# Mutating a minibinder against shikimate kinase

The target was shikimate kinase from Hyphomicrobiales.

Target sequence: MENVLIYLVGFAGTGKLTIARALAEATSAKVVDNQWINNPIFGLLDHDRLTPYPEGVWRQIDKVREAVLETVATLGAPHASYIFTHEGFEDDASDRQIYEAIRETAQRRKARFLPVRLLCNEDEIAKRVVSPERALRLKSMDPERSRNAVRNSTVLKPNHENELTLDISDKQPADVVVLILEQVAHCKT

Starting binder: MAYYADDPRMSEVIERFNDEYFGDGRNNFQFAEGKRFLRRLLERYLGAEDADRRAREMARSYRYFL

This is the structural model for those sequences.
Amino acid sequence: MENVLIYLVGFAGTGKLTIARALAEATSAKVVDNQWINNPIFGLLDHDRLTPYPEGVWRQIDKVREAVLETVATLGAPHASYIFTHEGFEDDASDRQIYEAIRETAQRRKARFLPVRLLCNEDEIAKRVVSPERALRLKSMDPERSRNAVRNSTVLKPNHENELTLDISDKQPADVVVLILEQVAHCKT
Amino acid sequence: MAYYADDPRMSEVIERFNDEYFGDGRNNFQFAEGKRFLRRLLERYLGAEDADRRAREMARSYRYFL
């Protein structure tokens, strides 16, 4: 697999990073986790997670993302592949802009682009989100937040010709990797 | 929280949003609805300038937490 960008979008607790790391291990692709992009900025702030961040915090995070995407587009090896993760909501204009920036990065590389929607039912996502591994990554561990996302929201819809939607409630990460790689074989630039 | 302690207009926006949008629950934030509500509060307490941008940034924060 050469010069492929995979975009994994789903709610907190779906297992996006677990799947991304399994894909990376199978393909030598590089993982670009969205929380990893946030954390250089959030790690410098004291925050109660109850009130909005100060004005400009999101702009700084967006600047970090811009630098990462520019590096992928212009400095990454021509044969390199990348796996992006994103907790993306269909009704969130900022999430739409993040998706479009990643899609445009694939276009700039002339890469095959595969957006994958990962769906997980309410009960299963609540179980998965309390994983100790998420705490080590500074991710949400609130099962009620993940239930509310499934109940009241829609995972971002790329509406891309290569798009794959997978319900992974009853699948192991290895099964999901096989399905994604099968779809990559059918993707066009 | 400390970032808004010296900004009484923003403190009022946040307090009004918590009281009027959430009430006694914080488990049902919806981005488009929350952003519209925040925009109206921002216009009321700070004026129309930058209200859309600030509302989007604040809604982005609430979506990230909730």

All structures and mutational effects described here were predicted computationally, not measured.

## 1. F31N, R63L and F65Y

In the starting binder, F31 lay against target D91 and D92, R63 formed a salt bridge with target D91 and touched F89, and F65 nestled into the target loop from H47 to Y53. It would seem from the prediction that these mutations left affinity far lower, so the starting design remained the incumbent.

The mutant could not be placed reliably on the target. Losing a charge pair and an aromatic contact, or adding a hydroxyl to an enclosed ring, could each have contributed.

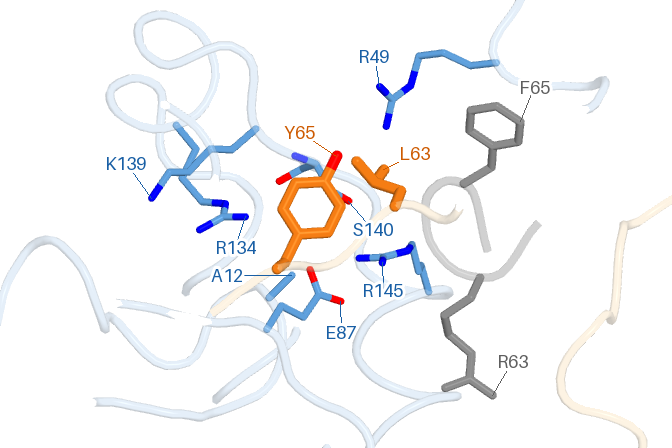
Binder F65Y and R63L laid onto the earlier pose, with old side chains in gray, new ones in orange and target residues, including R49, E87 and R145, in blue. Here and below, any dashes link polar atoms that lie close in one sampled model; only those that persist from model to model count as bonds in the text.

## 2. R54I, Y64H and F65I

Binder R54 paired with target E55, while Y64 hydrogen-bonded to target Q35 and leaned on F42, Y53 and W58. Binder F65 held the target's H47–Y53 loop. On evaluation, this mutant was predicted to bind far more weakly than the incumbent and was dropped.

No dependable complex emerged. Removing a salt bridge while shrinking neighbouring aromatics may have cost too much contact, but the effects could not be separated.

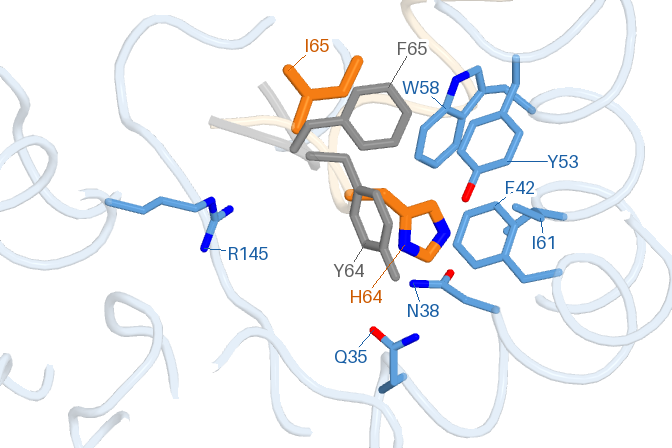
Binder F65I and Y64H laid onto the earlier pose, with target Q35, F42, Y53 and W58.

## 3. R26P, R56Q and E57R

Binder R26 only grazed target L50, and R56 had no stable partner. Binder E57 made a backbone hydrogen bond to target W58, with its carboxylate near target E55. The variant probably bound far better, by the prediction, and became the incumbent.

P26 rested against target R49 and L50, its backbone bonding to R145. Q56 hydrogen-bonded to target D92 and S94. R57 kept the backbone bond, lay along target W58 and bonded to S94. Elsewhere, binder N18 gained a hold on target L50, while binder R60 lost its salt bridge to target D62. Relief of acid–acid repulsion and a stiffer binder loop were both plausible causes, though neither was isolated.

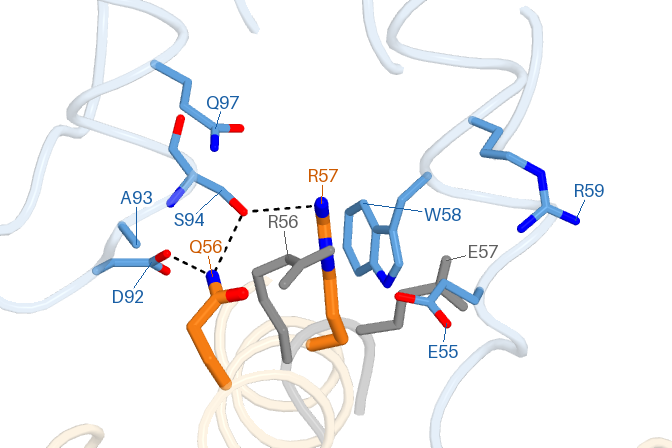
Binder E57R and R56Q with target E55, W58, D92 and S94.

## 4. N27D and Y62E

Binder N27 brushed target R49, D142, R145 and N148. Binder Y62 covered target L50 and P52 and hydrogen-bonded to the L50 backbone. The predicted binding outlook was strongly negative, and the incumbent stayed.

The mutant found no convincing binding position. Glutamate would be a poor substitute for a ring lying on leucine and proline, although N27D may have shared the blame.

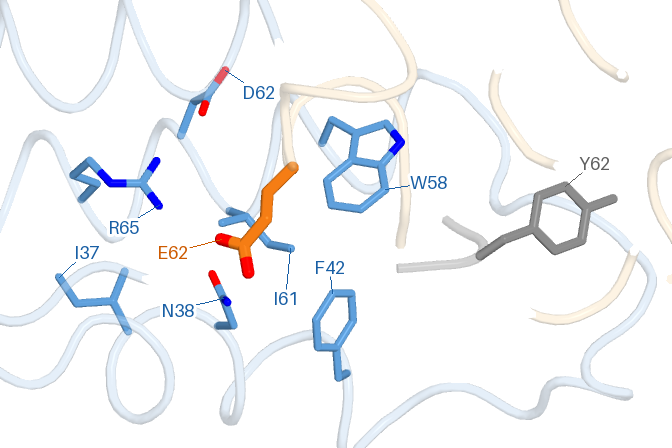
Binder Y62E laid onto the earlier pose, with target F42, W58, D62 and R65.

## 5. A32K, R60T and Y64N

Binder A32 scarcely reached target D91. R60 lay against target W58 and S94 and paired with D92 and D95, while binder Y64 touched target F42 and W58. Computed affinity after these mutations was reduced, and none was kept.

Neither K32 nor N64 held a stable contact. T60 still touched target W58 and hydrogen-bonded to D92, but could form no salt bridge. Binder R57 and R63 found new acidic partners, which apparently did not offset the losses at positions 60 and 64.

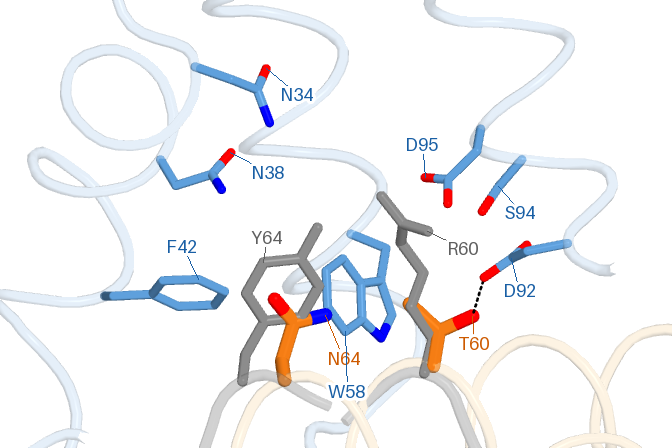
Binder R60T and Y64N with target F42, W58, D92 and D95.

## 6. Y4A, F31Y and L66R

Binder Y4 touched target T51 and hydrogen-bonded to the backbone of P52 and Y53. F31 covered target F89, D91 and D92, and the backbone of L66 bonded to target R49. Per the model, binding moved sharply downward relative to the incumbent, which was retained.

The binder shifted on the target. A4 lost contact, Y31 traded its contact with target D91 for a hydrogen bond to D92, and R66 kept its backbone bond but approached the like-charged target R134. The missing tyrosine anchor and the added repulsion were likely contributors.

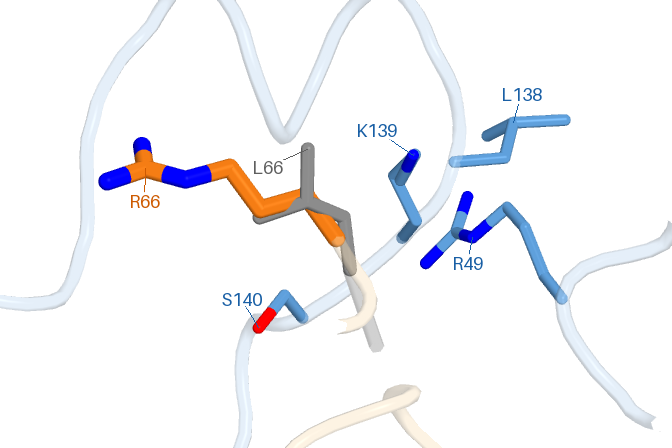
Binder L66R with target R49, L138, K139 and S140.

## 7. N18D, F31V and F65Q

Binder N18 hydrogen-bonded to the backbone of target L50, F31 covered target F89, D91 and D92, and F65 sat among target H47, R49, T51, P52 and Y53. These mutations seemed to leave predicted affinity far lower and were discarded.

The complex was too uncertain to read. Aspartate lacks asparagine's side-chain hydrogen-bond donor, and neither valine nor glutamine offers phenylalanine's broad nonpolar face, so any of them could have mattered.

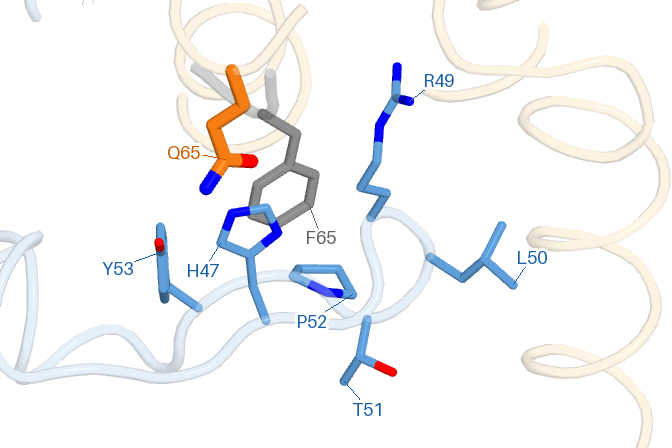
Binder F65Q laid onto the earlier pose, with target H47, R49, P52 and Y53.

## 8. F29I and S61M

Binder F29 had no lasting target contact, whereas S61 sat against target P52 and hydrogen-bonded to the Y53 backbone. When evaluated, this mutant was expected to bind far more weakly than the incumbent, which stood.

No trustworthy pose was obtained. Methionine removed the hydroxyl and probably crowded a tight spot, though F29I could also have disturbed the binder's own fold.

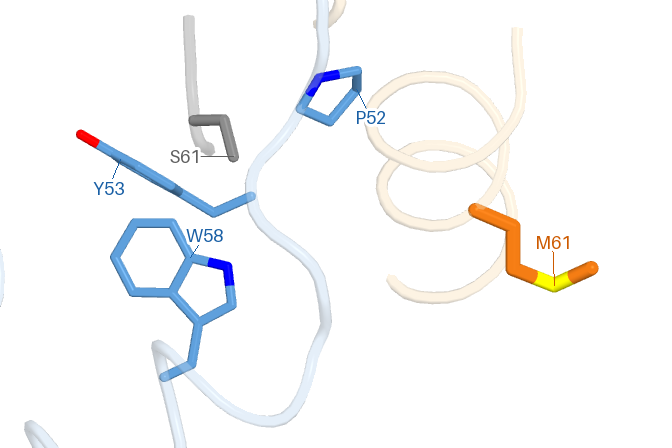
Binder S61M laid onto the earlier pose, with target P52, Y53 and W58.

## 9. M58W and R63K

Binder M58 touched target P52. R63 lay on target F89, bonded to the E87 backbone and paired with D92 and D95. As modelled, the variant probably bound far worse, and it was not carried forward.

The new tryptophan still touched target P52, and K63 kept most of arginine's partners but lost target D92. Hydrogen bonds from binder N18, Q56 and R57 also disappeared. The bulkier ring may have nudged the interface, or lysine may have been unable to span the acids as arginine had.

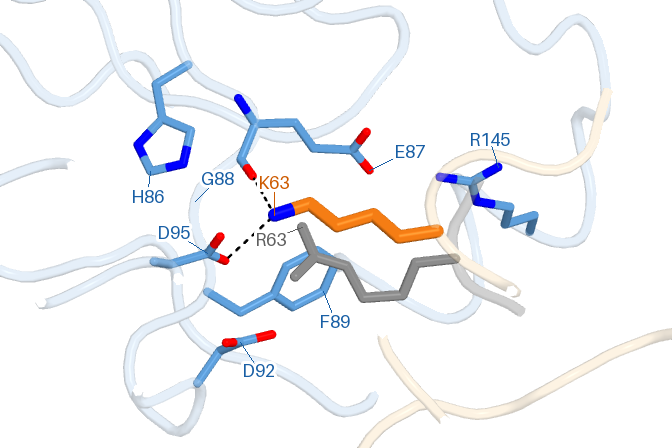
Binder R63K with target E87, F89, D92 and D95.

## 10. F22Y, R57H and Y62I

Binder F22 rested on target L50, R57 engaged target W58 and S94, and Y62 covered target L50 and P52. The computed outlook for binding was strongly negative, leaving the incumbent in place.

Y22 lost contact, H57 lay against target E55 and W58, and I62 reached only target P52. Binder N18 also let go of target L50, so the collective loss of grip on that leucine was a likely explanation.

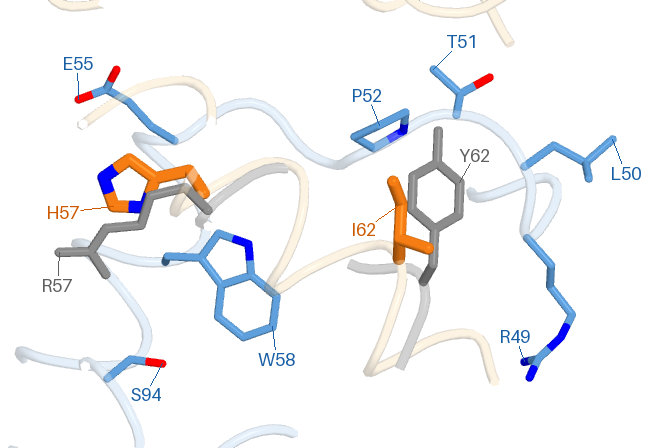
Binder R57H and Y62I with target L50, P52, E55 and W58.

## 11. F22L and R57Y

Binder F22 touched target L50, while R57 lay along target W58 and hydrogen-bonded to it and to S94. Predicted affinity after these mutations was improved, and the mutant became the incumbent.

L22 only skimmed target L50, and Y57 settled against target E55 and W58 without arginine's hydrogen bonds. A broad, neutral ring may have suited the tryptophan surface, though its effect was not separated from that of F22L.

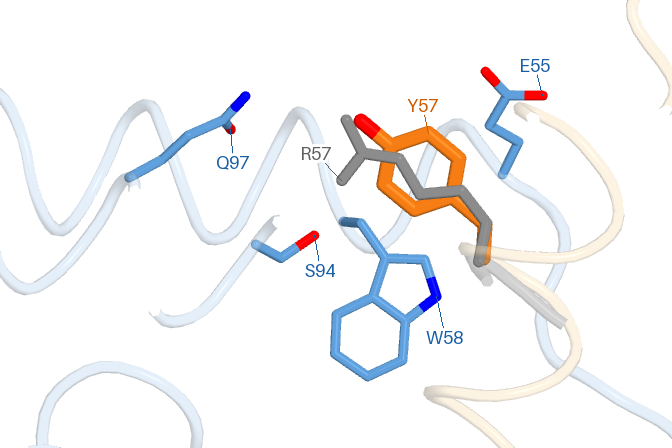
Binder R57Y with target E55, W58 and S94.

## 12. Y57R and Y64H

Binder Y57 lay against target E55 and W58, and Y64 against target F42. According to the model, binding moved downward relative to the incumbent, so neither mutation was kept.

R57 retained target W58 but lost E55, while H64 still touched target F42. The contacts hinted at poorer packing at position 57, without establishing it as the cause.

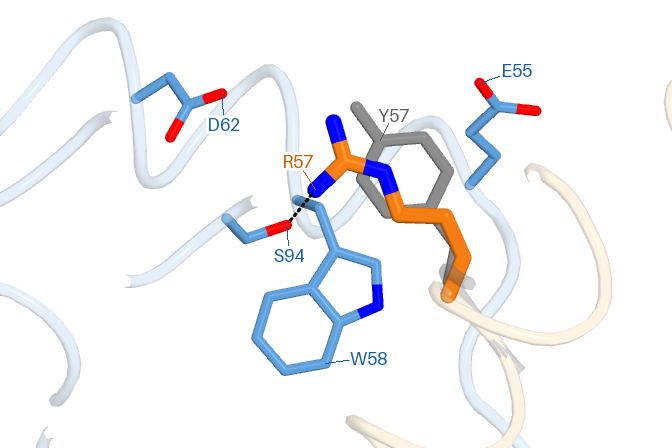
Binder Y57R with target E55, W58, D62 and S94.

## 13. G25D and Y64H

Binder G25 sat in a loop with no stable target partner, and Y64 touched target F42. This pair appeared to leave predicted affinity higher, making the mutant the new incumbent.

D25 made no lasting contact, and H64 stayed on target F42. However, binder P26 regained target R49 and L50, and binder N27 hydrogen-bonded to R49, although binder R60 lost its salt bridges to target D92 and D95. Since Y64H had also appeared in the preceding, weaker mutant, G25D may have helped indirectly by reshaping its loop. Histidine was evidently tolerated at position 64.

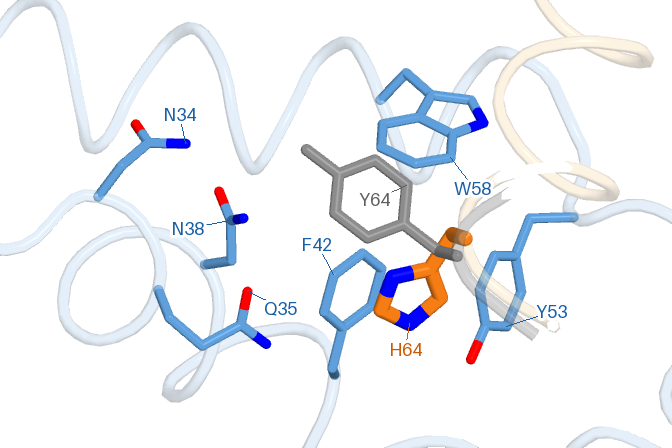
Binder Y64H with target Q35, F42, Y53 and W58.

## 14. L22F, S61T and Y62F

Binder L22 lightly touched target L50. S61 hydrogen-bonded to target W58 and the Y53 backbone, and Y62 to the backbone of target L50. On evaluation, this mutant was predicted to bind far more weakly than the incumbent and was set aside.

F22 restored packing against target L50, and T61 and F62 stayed in contact, but both lost their bonds to the target backbone. Binder P26 and N27 also disengaged. These conservative swaps suggested that precisely placed hydroxyls mattered beyond packing alone.

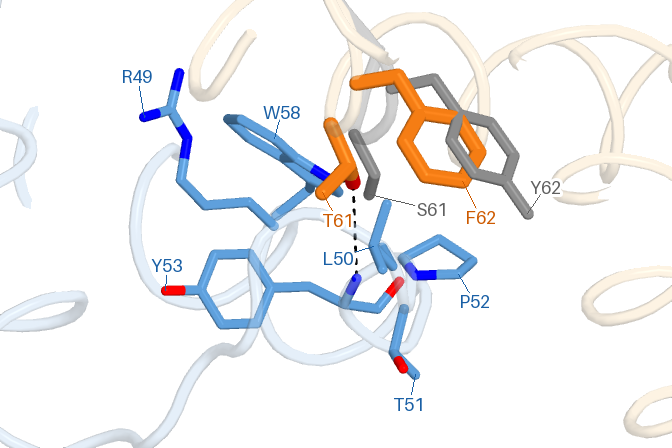
Binder Y62F and S61T with target L50, P52, Y53 and W58.

## 15. R53H and Y62E

Binder R53 formed a salt bridge with target E55, and Y62 held target L50 and P52. The modelled binding outlook was strongly negative, and the incumbent was kept.

As with the earlier Y62E mutant, no reliable complex emerged. The repetition pointed to a charge being unwelcome on this nonpolar patch, though losing the arginine could have added to the cost.

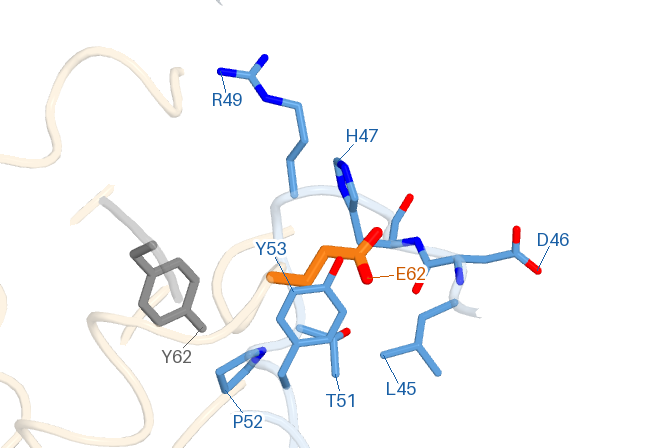
Binder Y62E laid onto the earlier pose, with target H47, R49, P52 and Y53.

## What the target wants from a binder

The best design was mutant 13, which differed from the start by F22L, G25D, R26P, R56Q, E57Y and Y64H. It was predicted to bind far better than the starting binder, with a confidently modelled interface.

Final binder: MAYYADDPRMSEVIERFNDEYLGDDPNNFQFAEGKRFLRRLLERYLGAEDADRRAQYMARSYRHFL

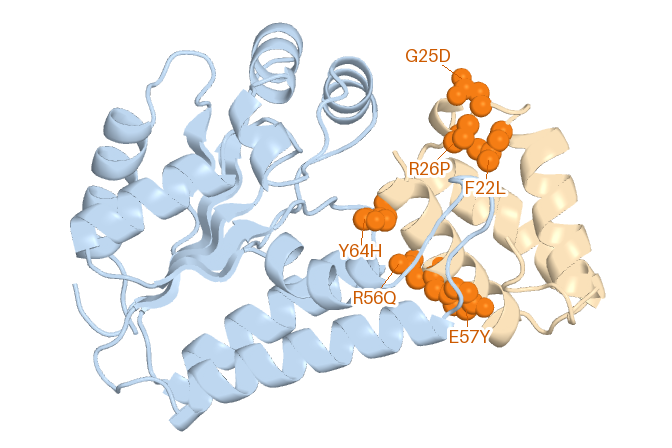
The final complex, with the target pale blue, the binder pale orange and side chains that differ from the start as orange spheres.

The predictions favored a close grip on the target's D46–P54 loop. Binder Y4, N18, S61 and Y62 supplied hydroxyl or amide groups to its backbone, while binder I14, P26, M58 and F65 provided nonpolar packing. Beside target E55 and W58, the better designs carried tyrosine at binder position 57, and a ring at 64, histidine or tyrosine, maintained contact with target F42. The target's acids were matched by binder arginines, with R53 meeting E55, R60 meeting D62, and R63 meeting D92 and D95. Binder F31 and Q56 added packing and hydrogen bonding around target D92.

Because mutations always came in groups, individual preferences remain inferences. The predictions argued against acids at binder positions 18, 57 and 62, extra bulk at 58 or 61, arginine at 66, replacing the arginines at 53, 60 and 63, and giving up the rings at 4, 31 and 65. Above all, they favored keeping a small serine at 61, a tyrosine at 62 and a phenylalanine at 65 against the target loop.